# Shaping an antibody Fv against a haptophyte dehydratase

The target was 4a-hydroxytetrahydrobiopterin dehydratase from Haptophyta, or possibly one domain of it.

Target sequence: MPALPRWQLSEDNKLIRTRFVARDWAAAMRFFNGVSAIAEAEGHHPDLHLTNFREVSVELSTHAIGGLSLPDLVLAAKIDAIDVPLSAKWLKSPEGQPYASTPKTACPAAAD

Starting Fv: VH: QVQLQQSGPGLVKPSGTLSLTCAVSGASITSGLYWSWVRQSPGRGLEWIGGILLFRITHYSPSLKSRVTMSVDQPKNQFSLHLTSVTAADTAVYYCARSLLSDDYWGQGTLVTVSS VL: DIQLTQSPSSLSVSVGDRVTITCRASQAIDKYFAWYQQKPGKAPKLLLYAISNLQSGVPSRFSGSGSGTDFTLTISSLQPEDFATYYCQHHFFTVFFGGGTKVEIK

Structure prediction before any mutation:
């Protein structure tokens, strides 16, 4: 999505998700700790998934309404600001392109 | 610099459909997180009609939900409002906007009168 | 649905006065709360977003505070250009505005 290039809208329009392959386990865990701090400060918590020790997925939605709300977009933008070392091989793959080419400029929601 | 230009008829017959278009210049419509319509009738304050989140997801005011649709025309860089079955209560100044968090871009306003 | 109740509905004040406008939500809400100023014949203008963040180009005499159900806009020393109607707003997935507060010259 142009406004949130790393995030994809689900087919039913009820959530957004991002996925990446971290450099290693430690990078993935530091990323989750960064997400945890943002989630606690915002009072809004994403679903976090770690598989194959460094494959990270994050899903954002607002359960109470069965869809997306403003807090989901704010968290997505703040999560995008977390600096995470990524797998160099994955960044060269088609799946890594949104992360390889994403500008560093935050969207208005992240500027909070 | 982002600018919003409204167009559409200022007079609509009762039971007809109010249709307005907001043309966006200075940025692609896909670069905004949220595009909305707000109205203000004489003697009433601001009333949100609905909005388009992430260029796809529409949310509508609960009081208007059964009569309102909004759409994006991405090639024309425009978004539109349609309100059906209008009555005199729908007479208002209508604004389009890009207004999420620090975003503060508004159209010029269009007075729409519902009259026989 | 969330109702936002502004108080007062109108004020008659003089230049230099401290102005306080309140907005009460019908239930506790998050920080995605804003204040708008509107002059006759003009679109609304954003003053504050996320409770207390001052919009670029807005004078520092405007400030916002609050949490839960009670929110306040303060103008520390009213200027001639501040005579306008002020609206509070909350955005979650739907948007609600307060009824407005008209600030008039005494």
């Amino acid at each position: 999505m142009p406004a949130l290039p790393r995030w994809q809208l689900s087919e039913d329009n009820k959530l957004i998700r991002t996925r990446f392959v971290a450099r290693d386990w430690a990078a993935a865990m530091r990323f989750f700790n960064g997400v945890s701090a943002i989630a606690e400060a915002e009072g809004h918590h994403p679903d976090l998934h770690l598989t194959n020790f460094r494959e990270v997925s994050v899903e954002l939605s607002t359960h109470a309404i069965g869809g997306l709300s403003l807090p989901d977009l704010v968290l997505a933008a703040k999560i995008d600001a977390i600096d995470v070392p990524l797998s160099a091989k994955w960044l060269k793959s088609p799946e890594g392109q949104p992360y390889a080419s994403t500008p560093k400029t935050a969207c208005p929601a992240a500027a909070d | 610099q982002v600018q919003l230009q409204q167009s559409g008829p200022g007079l609509v017959k009762p039971s007809g459909t109010l249709s307005l278009t907001c043309a966006v210049s200075g940025a692609s419509i896909t670069s905004g997180l949220y595009w909305s319509w707000v109205r203000q009738s004489p003697g009433r304050g601001l009333e949100w009609i609905g909005g388009i989140l992430l260029f796809r997801i529409t949310h509508y005011s609960p009081s208007l939900k059964s009569r309102v649709t909004m759409s994006v025309d991405q090639p024309k860089n425009q978004f539109s409002l349609h309100l059906t079955s209008v009555t005199a209560a729908d007479t208002a100044v209508y604004y389009c906007a890009r207004s999420l968090l620090s975003d503060d871009y508004w159209g010029q306003g269009t007075l729409v009168t519902v009259s026989s | 649905d969330i109702q936002l109740t502004q108080s007062p509905s109108s004020l008659s004040v003089s230049v230099g006065d401290r102005v306080t406008i309140t907005c009460r939500a019908s239930q506790a809400i998050d920080k995605y709360f804003a204040w708008y100023q509107q002059k006759p014949g003009k679109a609304p203008k954003l003053l504050l977003y996320a409770i207390s963040n001052l919009q670029s180009g807005v004078p520092s005499r405007f400030s916002g505070s609050g949490s839960g159900t009670d929110f306040t806009l303060t103008i520390s020393s009213l200027q001639p250009e501040d005579f306008a109607t002020y609206y509070c707003q909350h955005h979650f997935f739907t948007v609600f505005f307060g009824g407005g507060t008209k600030v008039e010259i005494k």

The site combined the target's N-terminal stretch, including L4, L9 and N13, with a loop bearing I65, L68 and S69 and the helix running on from L70. In the starting model, the heavy chain covered the N-terminal stretch and the nearby leucines, while the light chain lay across the loop and the start of the helix.

Nothing was measured in a laboratory: the structures were predicted, and each effect was judged from a computed score. Numbering is sequential along each chain. Antibody residues are marked heavy or light, and unmarked residues belong to the target.

## Heavy T30E, heavy L54I and light F93L

The first candidate altered three loops. Heavy T30 in CDR-H1 had touched P2, heavy L54 in CDR-H2 had met M1 and L73, and light F93 in CDR-L3 had rested on I65 and S69.

The predicted effect was negative, and the starting design remained the running best. The pose shifted: heavy E30 added a backbone hydrogen bond to A3, heavy I54 lay against A3, L4 and L73, and light L93 kept only I65. The loss could not be assigned to any one substitution.

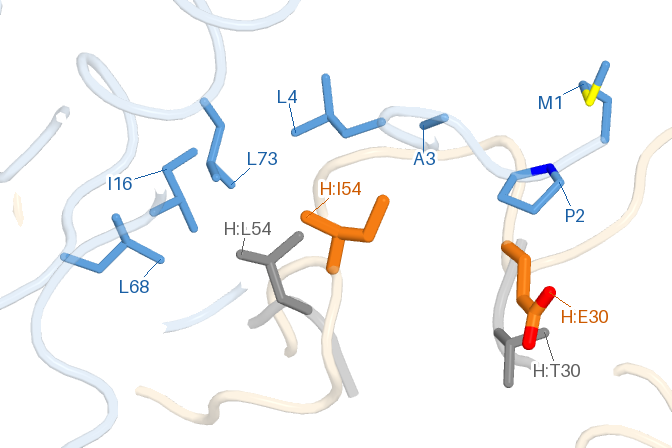
Heavy L54I and T30E are shown near target M1, P2, A3, L4 and L73, with old side chains gray, new ones orange and target residues blue. Here and below, any dashes link polar atoms that lie close in one sampled model; a bond that most other predictions lack is treated as absent in the text.

## Heavy H59W

Heavy H59 in CDR-H2 had only grazed L68. With tryptophan there, the candidate was far inferior by the score and was discarded. No reliable pose emerged, so contacts could not explain the result, although the larger ring may have lacked room beside the target loop.

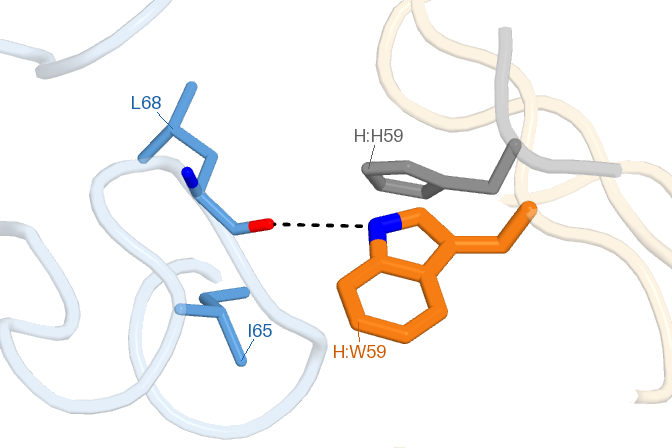
Heavy H59W is shown with target I65 and L68.

## Heavy I57V

This substitution removed one carbon from a CDR-H2 side chain that had touched L9, N13 and L68. The predicted effect was strongly positive, making this candidate the running best.

Valine kept L9 and N13 but let go of L68. Nearby, heavy L54 reached L9 and heavy R56 formed a hydrogen bond to the S10 backbone, while heavy L33 traded A3 for M1. The smaller side chain, still nonpolar and branched, probably let the loop settle closer to the target's N-terminal stretch.

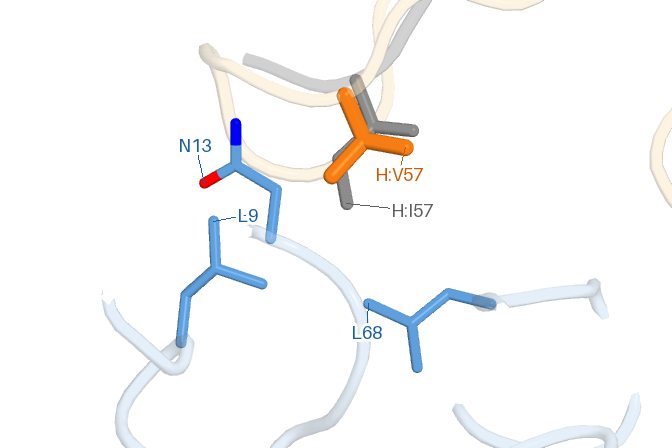
Heavy I57V is shown with target L9, N13 and L68.

## Heavy L54F

In the running best, heavy L54 lay against L9 and L73. Phenylalanine proved superior by the score and was carried forward alongside heavy V57.

The ring reached L4, W7, Q8, L9, I16, L68 and L73. Heavy L53 also gained L68 and S69, and heavy V57 recovered L68. These mostly nonpolar partners suggested a hydrophobic pocket that a broad aromatic ring filled more completely than leucine had.

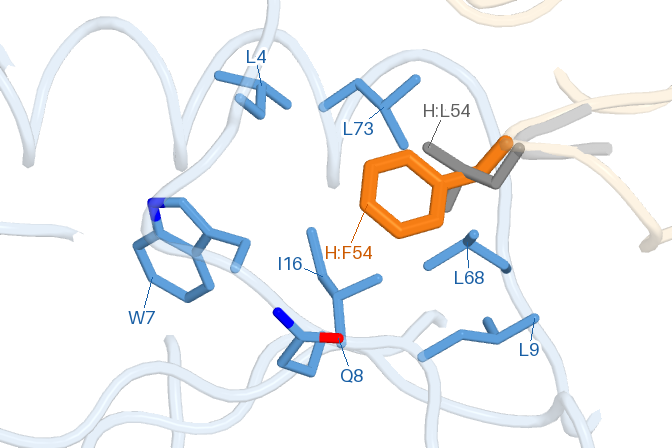
Heavy L54F is shown among target L4, W7, Q8, L9, I16, L68 and L73.

## Heavy R56F, heavy V57W and light F93Y

Heavy R56 had touched L9 and hydrogen-bonded to N13 and the S10 backbone. Heavy V57 had contacted L9, N13 and L68, and light F93 had covered I65 and S69.

Together, the three substitutions had a strongly negative predicted effect and were dropped. The complex could not be modelled with confidence. Lost hydrogen bonds and crowding in CDR-H2 were plausible causes, but neither was isolated.

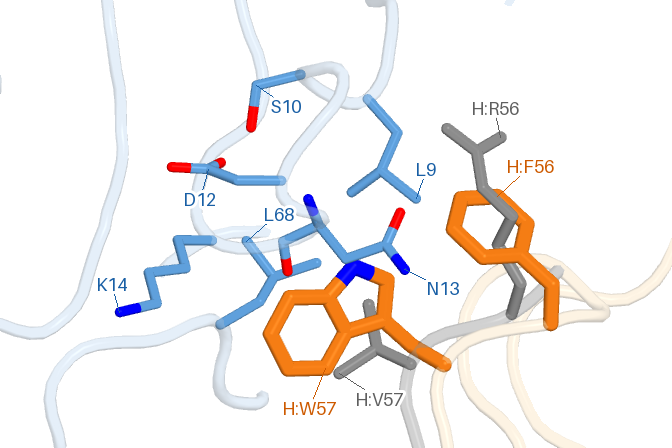
Heavy R56F and V57W, laid onto the earlier design's pose, are shown near target L9, S10, N13 and L68.

## Heavy V57Y, light Y32F and light F92I

Besides heavy V57, with its contacts to L9, N13 and L68, this candidate changed two light-chain aromatics. Light Y32 in CDR-L1 had rested on L70, P71 and V74. Light F92 in CDR-L3 had touched T62, S69 and P71 and shared a backbone hydrogen bond with L70.

By the score, the candidate was inferior to the running best. It adopted a different pose, with heavy Y57 at A3, light F32 at H44, T62 and P71, and light I92 at I65, though the bond to L70 survived. So broad a rearrangement said little about any single position.

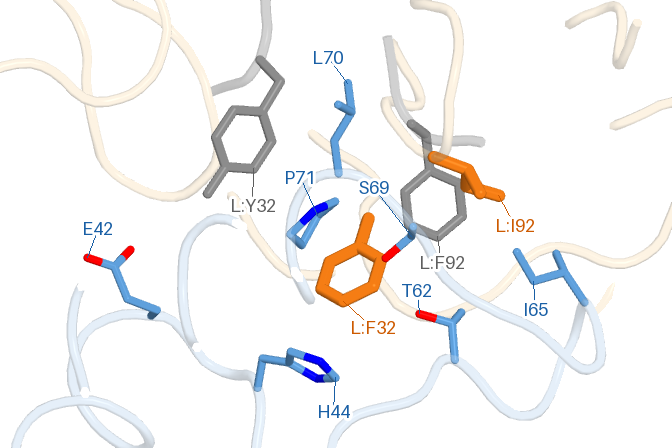
Light F92I and Y32F are shown near target H44, T62, I65, L70 and P71.

## Light F93M

Methionine replaced the ring that had lain across I65 and S69. The predicted effect was negative, so phenylalanine stayed.

Light M93 touched only I65, and a new hydrogen bond from heavy S102 to the M1 backbone did not compensate. A flexible chain probably covered this loop less well than a flat ring.

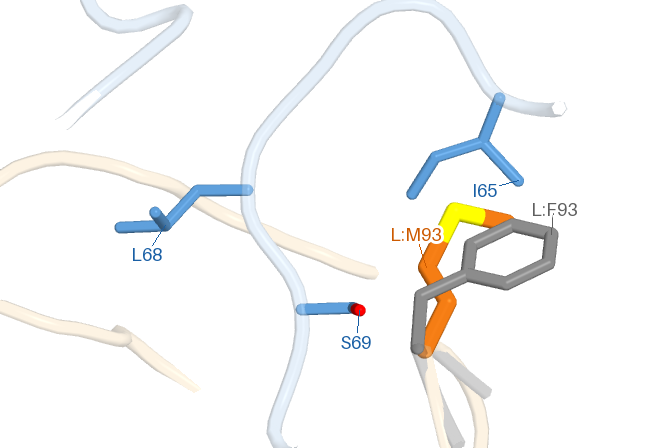
Light F93M is shown with target I65, L68 and S69.

## Heavy R56V

Heavy R56 had lain along L9 and N13, hydrogen-bonding to N13 and the S10 backbone. The valine candidate came out inferior by the score and was set aside.

Valine scarcely reached L9 or N13 and had no polar side-chain group. The loss probably reflected the hydrogen bonds that arginine made in this particular design.

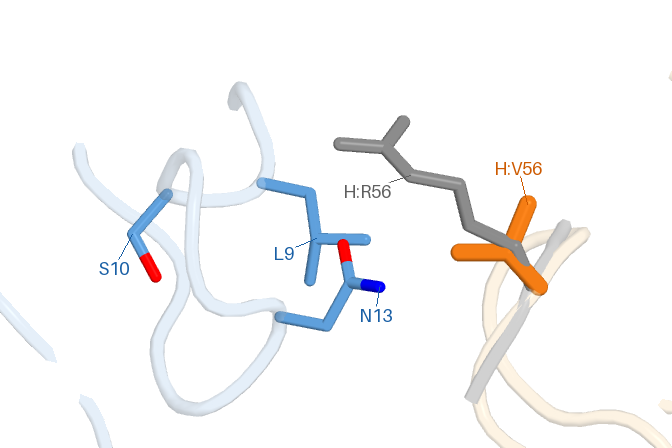
Heavy R56V is shown with target L9, S10 and N13.

## Light F92V

The ring of light F92 had contacted T62, S69 and P71, while its backbone bonded to L70. Valine had a strongly negative predicted effect, leaving the running best unchanged.

The backbone bond persisted, but the side chain now met I65 and S69. The pose shifted, and heavy R56 lost its bond to N13. The ring's reach to T62 and P71 appeared to help position the Fv in a way the backbone bond alone could not.

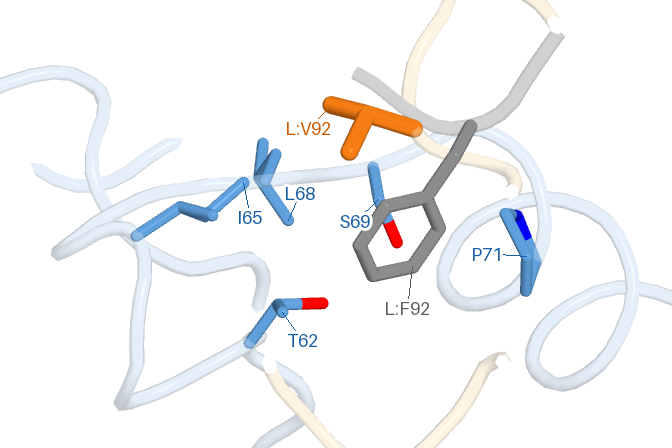
Light F92V is shown with target T62, I65, L68, S69 and P71.

## Light F93L

Here leucine replaced light F93, the partner of I65 and S69, with no accompanying substitution. The result was far inferior by the score and was not kept.

Like methionine, leucine held only I65. In addition, light F92 lost T62 and its backbone bond to L70, and heavy V57 lost L68. Hydrophobicity alone seemed insufficient, and the ring may also have braced its neighbour in CDR-L3.

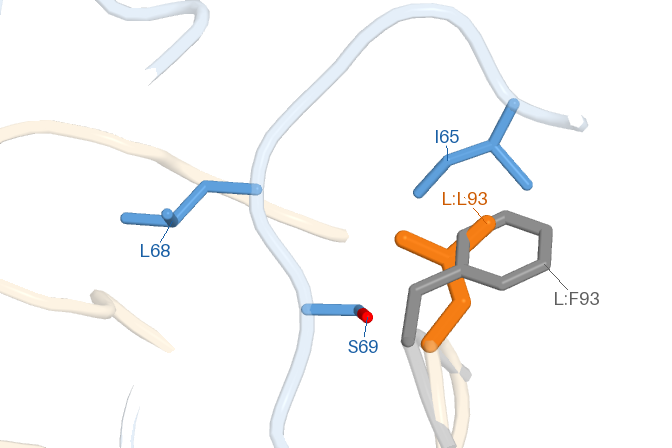
Light F93L is shown with target I65, L68 and S69.

## Heavy V57N

Asparagine put a polar side chain of similar size where valine had touched L9, N13 and L68. The predicted effect was strongly negative, and valine was retained.

Heavy N57 hydrogen-bonded to the N13 backbone but gave up the nonpolar packing, and the pose moved. An amide was probably a poor partner for the two target leucines. Taken with the isoleucine result, this suggested that the position needed to be both compact and hydrophobic.

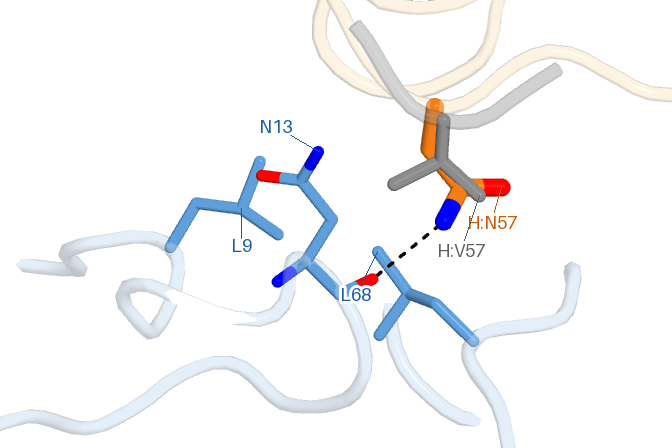
Heavy V57N is shown with target L9, N13 and L68.

## Light D30Q

Light D30 in CDR-L1 had merely brushed P71. With glutamine, the predicted effect was neutral, and the running best stood.

The new side chain was equally peripheral, which probably explained why removing the charge mattered little. Light F93 lost S69 without a clear penalty, so that contact alone was unlikely to account for the value of its ring.

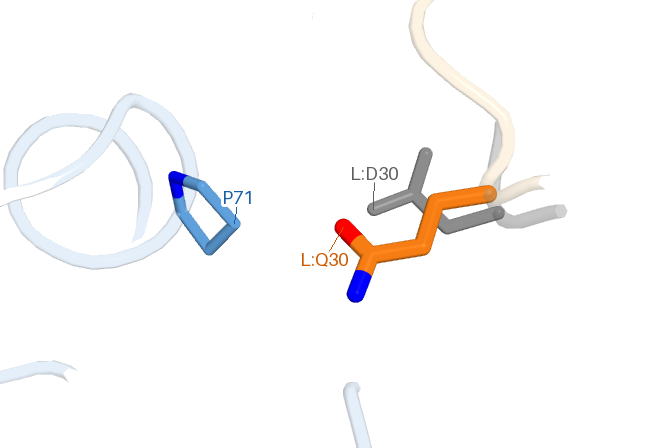
Light D30Q is shown with target P71.

## Light Y32F

This substitution removed the hydroxyl from a ring that had touched L70, P71 and V74. The candidate was inferior by the score and went no further.

Phenylalanine kept P71 and V74 but lost L70, which heavy Y34 and heavy L53 picked up. Heavy L100 gained L73, while heavy F54 lost L68, light F92 lost S69 and heavy R56 lost its bond to N13. This mixed exchange offered no clear cause.

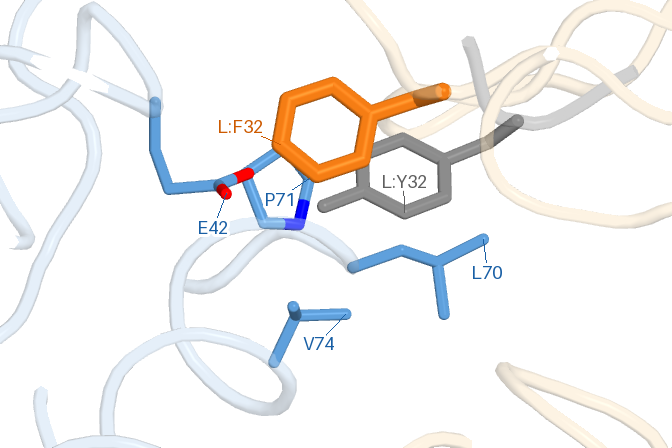
Light Y32F is shown with target E42, L70, P71 and V74.

## Heavy L33V, heavy L101E and light Y32W

Heavy L33 in CDR-H1 had contacted M1, L4 and L73, and heavy L101 in CDR-H3 had touched M1. Light Y32 had rested on L70, P71 and V74.

The predicted effect was positive, and all three substitutions entered the running best. Heavy V33 kept the same partners, heavy E101 added V74, and light W32 covered P71 and V74.

The surrounding gains and losses matched those seen with light Y32F, despite the opposite outcome, so they could not explain the improvement. The larger indole may have covered the helix better, but no substitution could be credited individually.

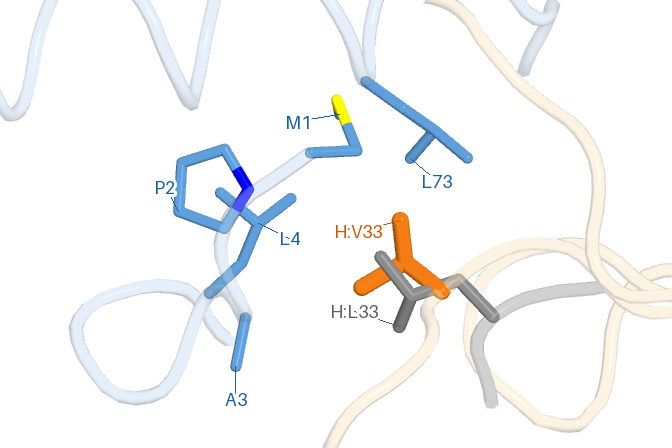
Heavy L33V is shown with target M1, P2, A3, L4 and L73.

## Heavy R56V revisited

In the updated running best, heavy R56 touched only L9 and made no hydrogen bonds to the target. This time the valine candidate was level by the score, and arginine stayed.

Valine preserved the L9 contact. The contrast with the earlier loss suggested that arginine helped only while its polar group was engaged.

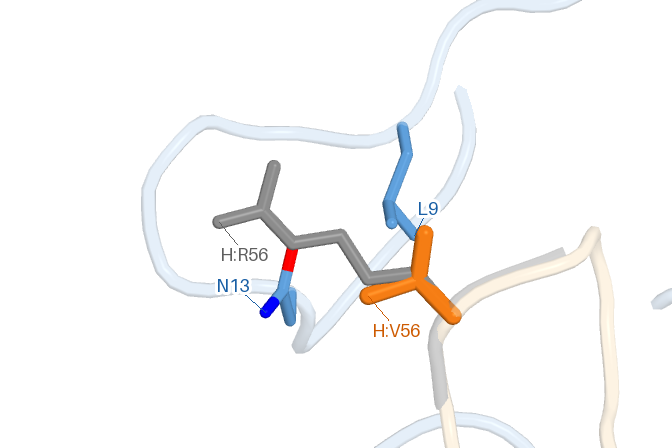
Heavy R56V is shown with target L9 and N13.

## Heavy F54T

Heavy F54 had been nestled among L4, W7, Q8, L9 and I16. For threonine the predicted effect was negative, and the substitution was rejected.

The small polar side chain hardly reached L4. Heavy F55 took over L4, W7 and L9, but heavy L53 lost L68 and S69, and heavy R56 lost L9. The pocket apparently favored a ring, and supplying one from the adjacent position seemed to cost packing elsewhere.

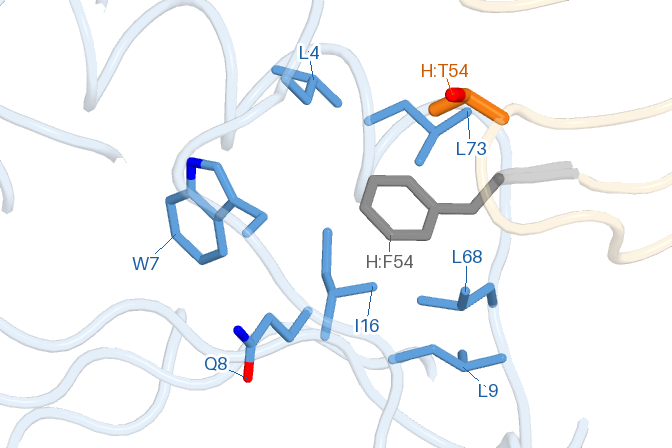
Heavy F54T is shown among target L4, W7, Q8, L9 and I16.

## The resulting design

The best design overall carried heavy L33V, L54F, I57V and L101E, together with light Y32W. It was far superior to the start by the score, and its interface was predicted with confidence.

Final Fv: VH: QVQLQQSGPGLVKPSGTLSLTCAVSGASITSGVYWSWVRQSPGRGLEWIGGILFFRVTHYSPSLKSRVTMSVDQPKNQFSLHLTSVTAADTAVYYCARSLESDDYWGQGTLVTVSS VL: DIQLTQSPSSLSVSVGDRVTITCRASQAIDKWFAWYQQKPGKAPKLLLYAISNLQSGVPSRFSGSGSGTDFTLTISSLQPEDFATYYCQHHFFTVFFGGGTKVEIK

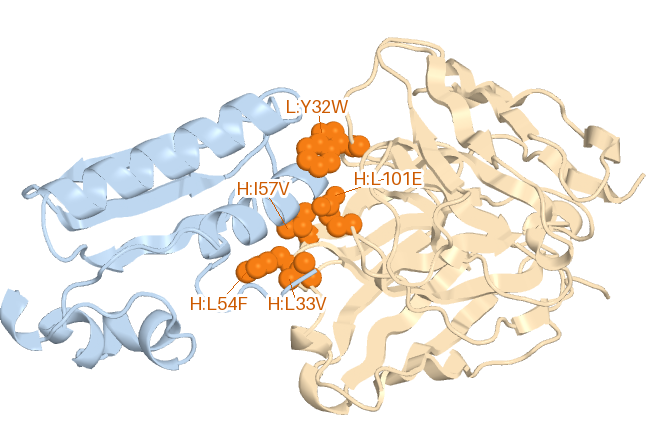
The final complex is shown with the target pale blue, the binder pale orange and side chains that differ from the start as orange spheres.

## What the predictions favored

Against this target, the predictions favored close-fitting nonpolar side chains. CDR-H2 did best with phenylalanine at heavy 54, in the pocket lined by L4, W7, L9 and I16, and compact valine at heavy 57, beside L9 and L68. Heavy L53 and heavy L100, never varied, covered L70 and L73 in the final model.

In the light chain, phenylalanine was preferred at light 92, against T62 and P71, and at light 93, against I65. Light W32 covered P71 and V74, but was supported only jointly with heavy V33 and heavy E101. Light 30 tolerated glutamine, and heavy 56 tolerated valine once its hydrogen bonds were gone.

The predictions argued against aliphatic replacements for the two CDR-L3 rings, phenylalanine at light 32, a small polar residue at heavy 54, polarity or extra bulk at heavy 57, and tryptophan at heavy 59.